The binder covers a patch of the target built mostly from helices, with a strand and several loops at its edges. The target is the substrate-binding protein of a glycine betaine/proline transport system, from Pseudomonadota. The patch is rich in charge, both positive and negative, and an exposed phenylalanine gives it a greasy center.

Target sequence: MTGIRTELTAPRLAAFAVAGALALTAGMPRPASASEPIRFAVQAWPGVTVKTAVATRVLEAMGYRTETRELGSQFIYKGIESGEVDVSFGAWMPAHKSMLQPLLDKGEAVQLAANLKGAIQGLAVPTSVCEAGITSVEDLVANGERFGRKIYAIEPGAGMTRAFKKAVKNDYQGLGDWEVVPSSVAGMLAQVERAVGKDEAIVFHGWKPHWMDVKFDICFLDDKESSEIAALETTVHTVIPDGWTDANPNVARFLKQFRVEPSTQSRWIHAYSYKDRELDRVARQWIERNLDTIEGWLKGVTAKDGGPAIDAVRAAYGSS

Starting binder, 63 residues: SDEELSREMRRLFEELRRRIKIDDDNEREAIEQMRDAVDGKVPLDESDKRFYIRLIKKMLEKL

A model of the two together, with the target as the first chain:
Amino acid sequence: MTGIRTELTAPRLAAFAVAGALALTAGMPRPASASEPIRFAVQAWPGVTVKTAVATRVLEAMGYRTETRELGSQFIYKGIESGEVDVSFGAWMPAHKSMLQPLLDKGEAVQLAANLKGAIQGLAVPTSVCEAGITSVEDLVANGERFGRKIYAIEPGAGMTRAFKKAVKNDYQGLGDWEVVPSSVAGMLAQVERAVGKDEAIVFHGWKPHWMDVKFDICFLDDKESSEIAALETTVHTVIPDGWTDANPNVARFLKQFRVEPSTQSRWIHAYSYKDRELDRVARQWIERNLDTIEGWLKGVTAKDGGPAIDAVRAAYGSS
Amino acid sequence: SDEELSREMRRLFEELRRRIKIDDDNEREAIEQMRDAVDGKVPLDESDKRFYIRLIKKMLEKL
């Protein structure tokens, strides 16, 4: 823990005080210490990756330093608990409840704001499959051979991957002889693309916003018994350590106002992960074209050295 | 050095594992994932290793 030194106070006994004062030119305060960067963590998911790149470029235009680290969700929350991570934009609730709720209950983390509302995730199939009559978990189980009894998912630590594995372990609605096949986001979507191209049935972790629902035309399966694995309405939260708002009120105001429409996140994901554009380019070009949205995020927010934050962002990204 | 960071991270992880009492599935899962990182099953650069070293030290401080 590095302390910030403040001088001085009253400069000083001065004078010789003054003298002191004048002799004190040798003790002139050093330039302010370099501030510690604001530490962001992202899962290996394209949405939170671009979202964080946009937010951090805005903060850097305001004069803050930032750092971003890719971590699994458990380590993000352990990092927040320990004070080694400052901000996560990737808390998909309620899927993350078992990991996050204990920290909230103990007052070690704060859900500062919802940064995206109206997300959906769960078991999904291509539209051709649901139009053929497979629209529910019950239908899925009844047609297991068509799917090879495999559910394609993302990394093992993802909230929905854990939910699918729990359902299989518990033989939920007859899923006990199914296999969850985890991989990366890109690995799972490659399997979906292959199956769609061959007109084969597949069931996988679908979510909105994402480019998958534009490119593949997907349906979310229904589940009359529970929404834990099917058609799960989801809010994405910004999570910070307890006390962080009090220590960082200006940045916290930005973070509270940082809200992203699902369509914006879908376009970010498409540019970054489908079109394979460089992350910095995607974030920077979006900022340049969306200064009015960013102004909304920055109401009452100042640049680190004073003045309206939007003016600093316009100076860095505006062309006129 | 990178090798020194790996040794320090492993040393701290083994101390944490010896002292921590695992009370729930989330803690067990976190410890198992940390073991994979420490054992080199997940690629880590020097910055990542320093992060894990700091994280494990903070976890030890809370015991």
């Amino acid at each position: 823990m590095t302390g910030i030194r403040t001088e001085l106070t009253a400069p000083r006994l001065a004078a010789f005080a003054v003298a002191g004062a004048l002799a004190l030119t040798a003790g002139m305060p050093r330039p302010a210490s370099a501030s510690e960067p604001i530490r962001f963590a992202v899962q290996a998911w394209p949405g939170v990756t671009v979202k964080t790149a946009v937010a951090t470029r805005v903060l850097e235009a305001m004069g803050y330093r930032t750092e971003t680290r890719e971590l699994g969700s458990q380590f993000i929350y352990k990092g927040i608990e320990s004070g080694e991570v400052d901000v996560s934009f990737g808390a998909w609730m309620p899927a993350h409840k078992s990991m996050l709720q204990p920290l909230l209950d103990k007052g070690e983390a704060v859900q500062l704001a919802a940064n995206l509302k109206g997300a959906i995730q769960g078991l999904a199939v291509p539209t051709s499959v649901c139009e053929a009559g497979i629209t529910s978990v019950e239908d899925l189980v009844a047609n297991g051979e068509r799917f090879g009894r495999k559910i394609y998912a993302i990394e093992p630590g993802a909230g929905m991957t854990r939910a699918f594995k729990k359902a299989v372990k518990n033989d939920y609605q007859g899923l006990g002889d199914w296999e969850v096949v985890p991989s990366s986001v890109a690995g799972m979507l490659a399997q979906v693309e292959r199956a769609v191209g061959k007109d084969e049935a597949i069931v996988f972790h679908g979510w909105k916003p994402h480019w998958m629902d534009v490119k593949f035309d997907i349906c979310f399966l229904d589940d009359k018994e529970s929404s834990e694995i099917a058609a799960l309405e989801t809010t994405v939260h910004t999570v910070i350590p307890d006390g962080w708002t009090d220590a960082n009120p200006n940045v916290a105001r930005f973070l509270k106002q940082f809200r992203v429409e699902p369509s914006t996140q879908s376009r970010w994901i498409h540019a970054y992960s489908y079109k394979d554009r460089e992350l910095d380019r995607v974030a920077r070009q979006w900022i340049e074209r969306n200064l009015d949205t960013i102004e909304g995020w920055l109401k009452g927010v100042t640049a680190k050295d004073g003045g309206p934050a939007i003016d600093a962002v316009r100076a860095a990204y505006g062309s006129s | 050095s990178d090798e020194e960071l790996s040794r320090e991270m492993r040393r701290l992880f083994e101390e944490l594992r010896r002292r921590i009492k695992i009370d729930d599935d989330n803690e067990r899962e976190a410890i198992e994932q940390m073991r994979d990182a420490v054992d080199g099953k997940v690629p880590l650069d020097e910055s990542d290793k320093r992060f894990y070293i700091r994280l494990i030290k903070k976890m030890l401080e809370k015991l």

Everything said here about structure and binding was computed, and none of it was measured.

In the starting model, two binder helices did the work. On helix 2, Gln33 and Met34 lay against target Phe75, while Asn26, Glu27 and Glu29 made polar contacts. On helix 3, Phe51 covered target Arg69, Leu71, Glu84 and Val85, flanked by charged residues and by Leu55, which rested on target Lys78. Each variant below was compared with the working design, the best binder so far.

## Variant 1: positions 27, 29 and 48

Three mutations went in together: glutamate 27 to aspartate, glutamate 29 to aspartate, and aspartate 48 to glutamate. The old residues all made salt bridges, Glu27 with target Lys78, Glu29 with target Arg162 and Asp48 with target Arg69.

When you put these three into the binder, predicted affinity for the target falls. The working design stayed as it was. Asp27 and Asp29 kept their salt bridges, but Glu48 had almost no contact left with Arg69. That loss may explain the result, though this variant alone cannot separate the three.

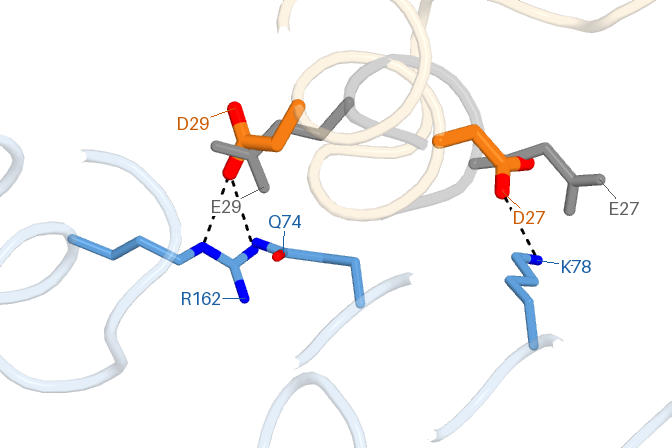
Glutamate 29 to aspartate and glutamate 27 to aspartate, with target Gln74, Lys78 and Arg162; old side chains are gray, new ones orange and target residues blue. Only one of the repeated predictions is pictured each time, with dashes for its possible hydrogen bonds; some don't hold up in repeat predictions, and the text doesn't count them.

## Variant 2: position 48

Here aspartate 48 to glutamate was made alone. Asp48, on helix 3, held target Arg69 through a salt bridge.

The interface with the target after this mutation was predicted to be far less stable, and the mutation was dropped. Glu48 again lost its hold on Arg69, and the neighboring Lys58 lost its salt bridge with target Glu84. The charge was unchanged, so the longer side chain probably fits poorly here.

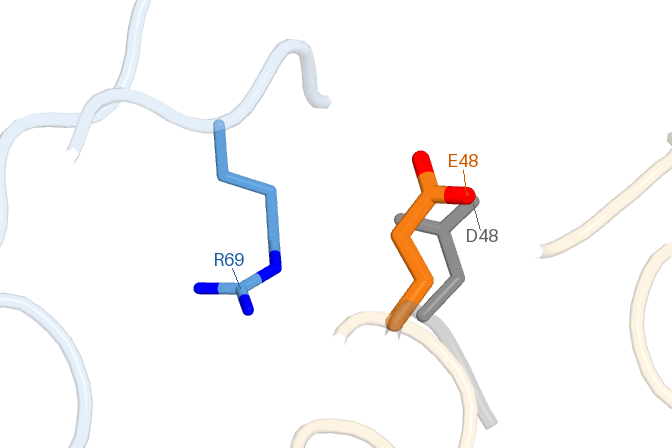
Aspartate 48 to glutamate, with target Arg69.

## Variant 3: position 29

The mutation was glutamate 29 to serine. Glu29, on helix 2, formed a salt bridge with target Arg162.

Glutamate 29 to serine: no real change in binding, by prediction. The working design kept its glutamate. Ser29 gave up the salt bridge but formed a hydrogen bond with target Gln74, a polar exchange that may roughly balance.

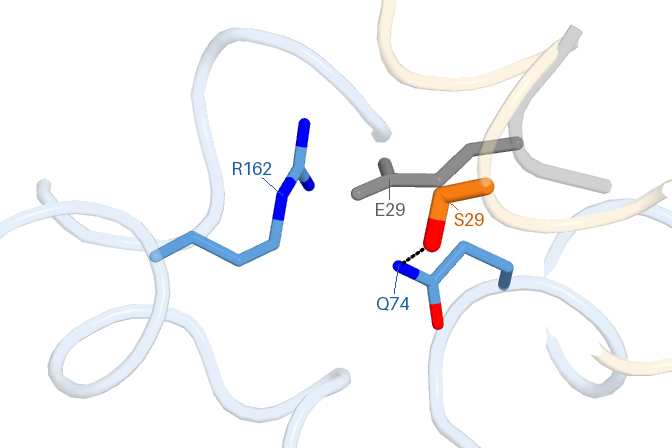
Glutamate 29 to serine, with target Gln74 and Arg162.

## Variant 4: positions 34, 51 and 54

This variant combined methionine 34 to glutamate, phenylalanine 51 to tyrosine, and arginine 54 to threonine. Met34 lay against target Phe75, and Phe51 covered Arg69, Leu71, Glu84 and Val85. Arg54 paired with target Glu84, despite sitting near the like-charged Arg69.

With all three in the binder, predicted affinity for the target falls steeply, and none was kept. The model could not place the variant reliably, so there are no new contacts to read. A charged Glu34 facing Phe75 is one plausible problem, but the blame cannot be divided.

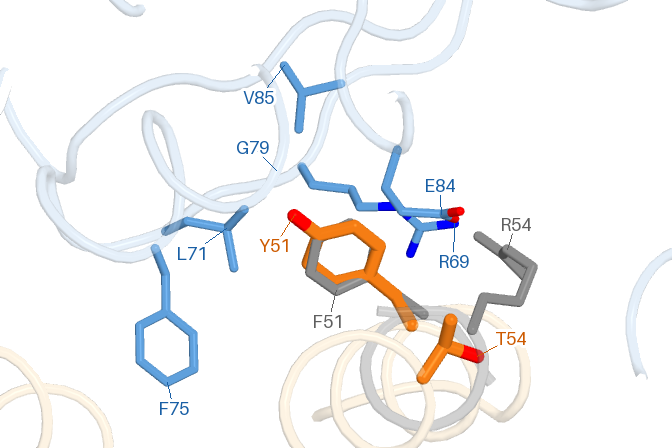
Phenylalanine 51 to tyrosine and arginine 54 to threonine, with target Arg69, Leu71, Phe75, Gly79, Glu84 and Val85.

## Variant 5: position 51

Phenylalanine 51 to glutamine tested the same helix 3 position alone. Phe51 had the broadest nonpolar contact in the interface, touching Arg69, Leu71, Glu84 and Val85 of the target.

The interface after this mutation was predicted to be much less stable, and Phe51 stayed. Once more the model gave no trustworthy placement. Glutamine is polar and lacks the aromatic ring, so it probably cannot replace that greasy contact.

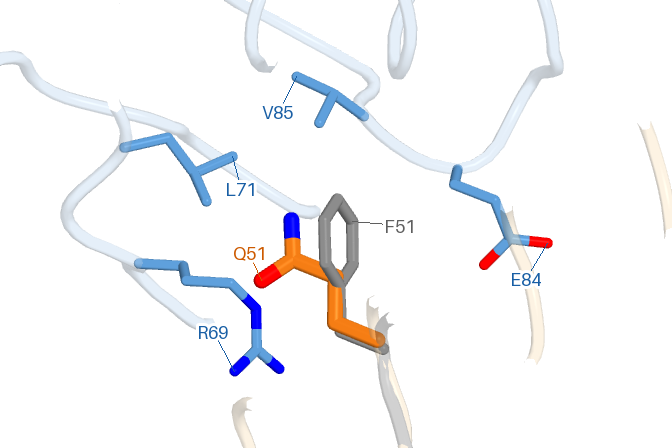
Phenylalanine 51 to glutamine, with the variant laid onto the earlier design's pose and target Arg69, Leu71, Glu84 and Val85 drawn.

## Variant 6: position 30

The mutation was alanine 30 to valine. Ala30, on helix 2, only grazed target Gln74, Phe75 and Lys78.

Alanine 30 to valine: a better binder, by prediction. Val30 joined the working design. It now lay firmly against Gln74, probably because its larger nonpolar side chain fills space that alanine left open.

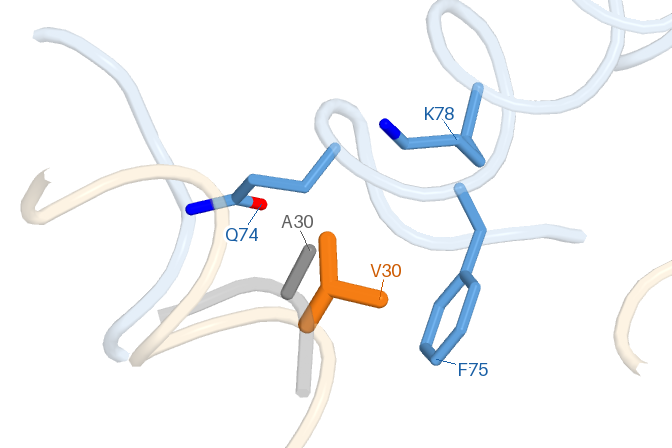
Alanine 30 to valine, with target Gln74, Phe75 and Lys78.

## Variant 7: positions 29, 44 and 62

On the design carrying Val30, three mutations were combined: glutamate 29 to serine, leucine 44 to valine, and lysine 62 to arginine. Glu29 touched and paired with target Arg162, Leu44 sat in a loop without lasting target contact, and Lys62 made a salt bridge with target Glu81.

When you put these three into the binder, predicted affinity for the target holds about level. None was carried forward. Ser29 rested against Gln74, Val44 still made no lasting contact, and Arg62 bridged both Glu81 and Glu108. The added charge pairing may offset the one lost at position 29.

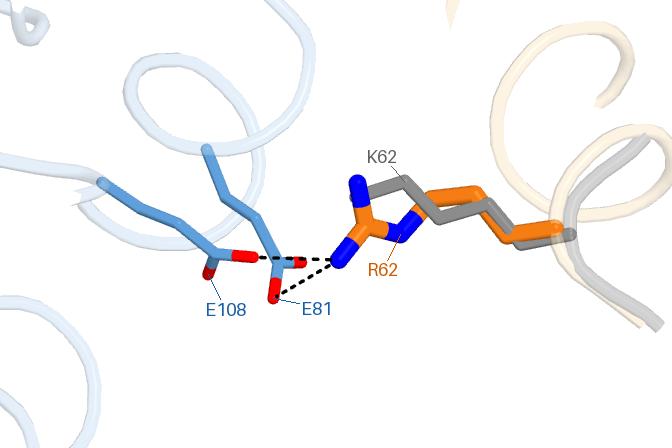
Lysine 62 to arginine, with target Glu81 and Glu108.

## Variant 8: position 26

The mutation was asparagine 26 to glycine. The side chain of Asn26, on helix 2, hydrogen-bonded to the backbone of target Ser98 and to Arg162.

The interface after this mutation was predicted to be less stable, so Asn26 stayed. Gly26 kept only slight contact with Gln74 and Arg162. Glycine has no side chain with which to replace those hydrogen bonds, which likely accounts for the drop.

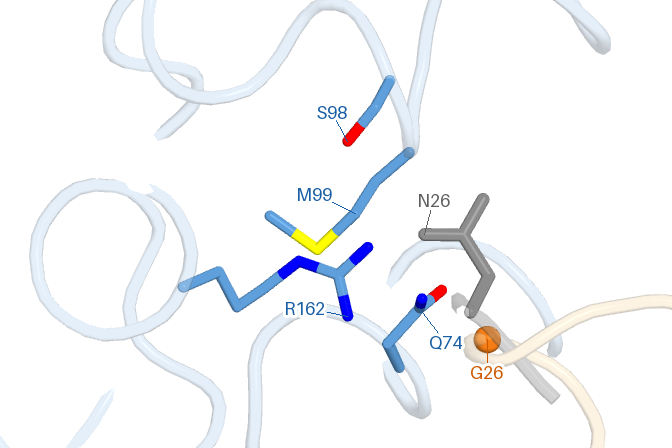
Asparagine 26 to glycine, with target Gln74, Ser98, Met99 and Arg162.

## Variant 9: position 51

Phenylalanine 51 to leucine kept the position nonpolar. Phe51 still covered target Arg69, Leu71, Glu84 and Val85.

Phenylalanine 51 to leucine: a much worse binder, by prediction, and Phe51 was retained. Leu51 lost Val85, the binder shifted on the target, and Leu55 moved from Lys78 to Glu84. Leucine is smaller and not aromatic, so it probably fills this site incompletely.

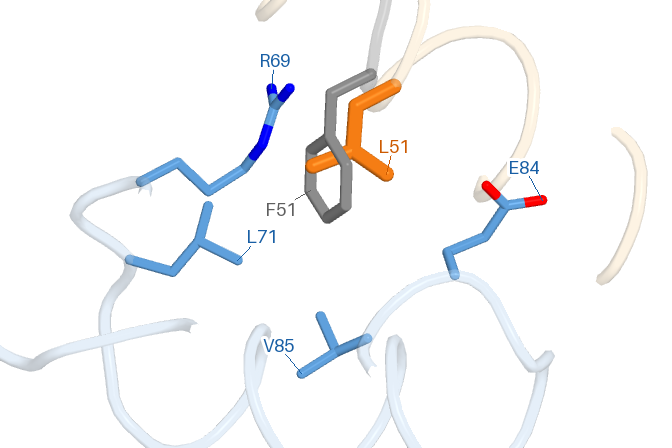
Phenylalanine 51 to leucine, with target Arg69, Leu71, Glu84 and Val85.

## Variant 10: positions 26, 29 and 37

Three helix 2 mutations were combined: asparagine 26 to glycine, glutamate 29 to serine, and alanine 37 to methionine. Asn26 hydrogen-bonded to Ser98 and Arg162, Glu29 paired with Arg162, and Ala37 had no lasting contact with the target.

With these three in place, predicted affinity for the target rises sharply. All three joined the working design. Met37 now covered Phe75, while Ser29, Gln33 and the backbone of Gly26 each hydrogen-bonded to Gln74. Asp25 gained a salt bridge with target Lys169, although Arg28 came near that same positive charge. The larger nonpolar Met37 may have contributed, but it was never tested alone.

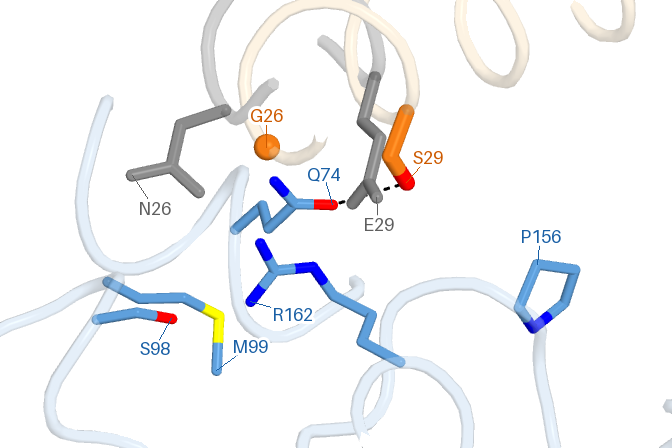
Asparagine 26 to glycine and glutamate 29 to serine, with target Gln74, Ser98, Met99, Pro156 and Arg162.

## Variant 11: positions 26, 33 and 34

The next set was glycine 26 to phenylalanine, glutamine 33 to methionine, and methionine 34 to tyrosine. Gly26 and Gln33 both hydrogen-bonded to target Gln74, and Gln33 and Met34 both lay against Phe75.

The interface after these mutations was predicted to be less stable, and the working design did not change. Yet contacts were plentiful: Phe26 touched Gln74, Lys78 and Met99, Met33 and Tyr34 kept Phe75, and Glu27 paired with Lys78. Losing two hydrogen bonds to Gln74 may have cost more than the new contacts returned.

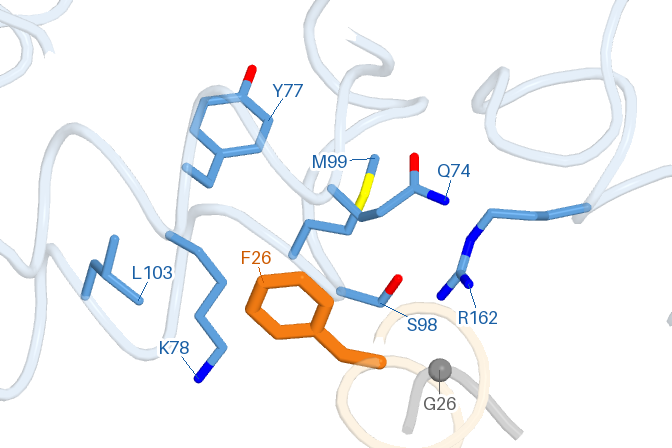
Glycine 26 to phenylalanine, with target Gln74, Tyr77, Lys78, Ser98, Met99, Leu103 and Arg162.

## Variant 12: position 25

The mutation was aspartate 25 to asparagine. Asp25, on helix 2, made a salt bridge with target Lys169.

Aspartate 25 to asparagine: a worse binder, by prediction, so Asp25 stayed. Asn25 had no lasting contact with the target, though Glu27 gained a salt bridge with Lys78. Asparagine is neutral and cannot pair with Lys169 by charge, which probably explains the loss.

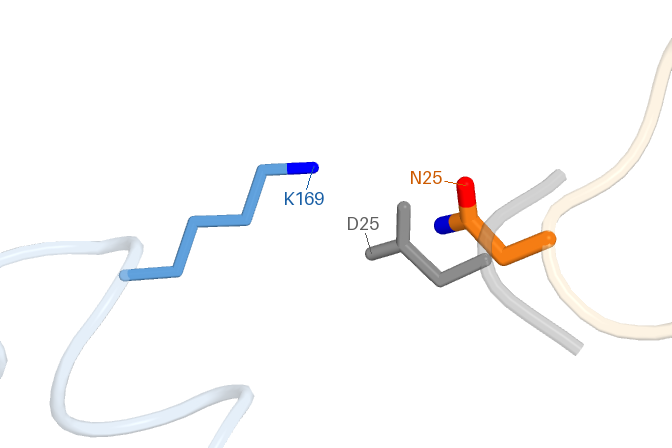
Aspartate 25 to asparagine, with target Lys169.

## Variant 13: positions 25, 54 and 59

This variant joined aspartate 25 to glutamate, arginine 54 to isoleucine, and methionine 59 to isoleucine. Asp25 paired with Lys169, Arg54 paired with Glu84, and Met59 rested on Lys78.

When you put these three into the binder, predicted affinity for the target falls heavily, and all were set aside. Glu25 scarcely reached Lys169, Ile54 touched Glu84 without a salt bridge, and Ile59 lost its contact. The loss of charge pairing is a likely factor, but the three cannot be separated.

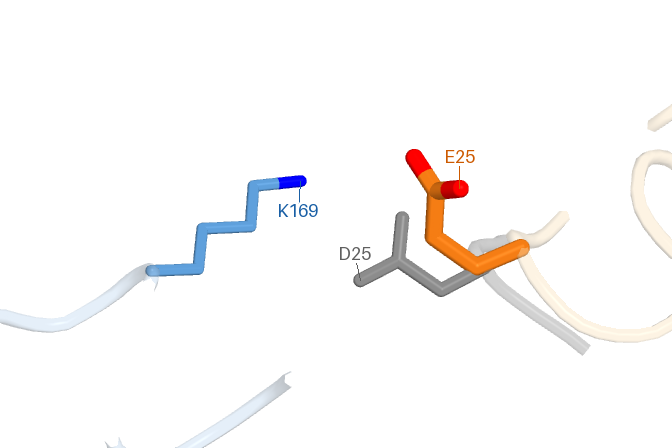
Aspartate 25 to glutamate, with target Lys169.

## Variant 14: position 55

The mutation was leucine 55 to isoleucine. Leu55, on helix 3, rested on target Lys78.

The interface after this mutation was predicted to be far less stable, and Leu55 was kept. Ile55 still touched Lys78 and even added Glu84, so its own contacts do not explain the fall. Elsewhere, the Gly26 backbone lost its hydrogen bond to Gln74. The two side chains are equal in size but differ in shape, which may matter here.

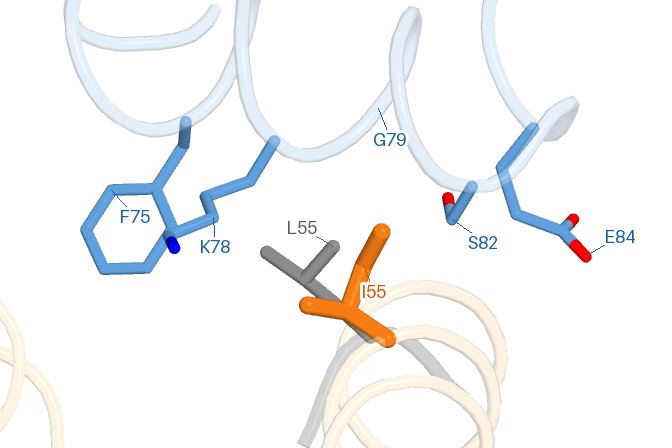
Leucine 55 to isoleucine, with target Phe75, Lys78, Gly79, Ser82 and Glu84.

## The best design and what this target wants

The best design was the one from variant 10, carrying Gly26, Ser29, Val30 and Met37. It was predicted to bind far better than the start.

Best binder: SDEELSREMRRLFEELRRRIKIDDDGERSVIEQMRDMVDGKVPLDESDKRFYIRLIKKMLEKL

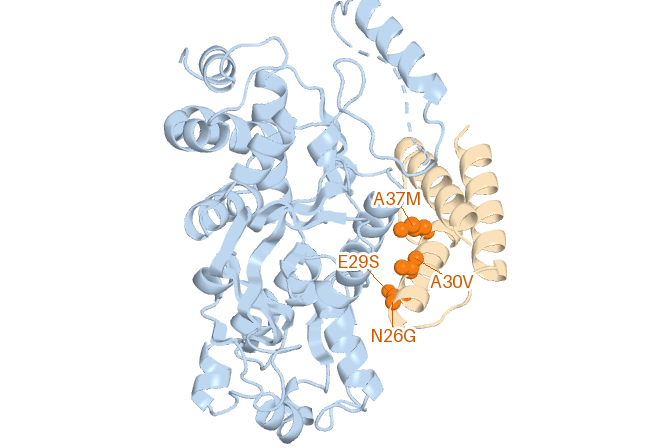
The whole final complex, with the target pale blue, the binder pale orange, and the side chains that differ from the start shown as orange spheres.

The predictions favor a nonpolar core on helix 3. Position 51 wants phenylalanine: glutamine and leucine each failed alone, and tyrosine failed only in company. Position 55 wants leucine, not isoleucine.

Around that core, charge needs the right length as well as the right sign. Aspartate at 48 suits Arg69, and glutamate does not. Aspartate at 25 suits Lys169 better than neutral asparagine; glutamate there is doubtful, having been tested only in a group. Arg54, opposite Glu84, is best kept, though its replacements were never tested alone. Position 62 seems to accept lysine or arginine.

On helix 2, valine at 30 is favored over alanine, and methionine at 37 is promising but unproven by itself. Position 29 tolerates glutamate or serine. Position 26 depends on its surroundings: glycine hurt alone, yet belonged to the best combination. Avoid trading away polar contacts with Gln74 simply to add bulk, though that advice rests on one grouped variant.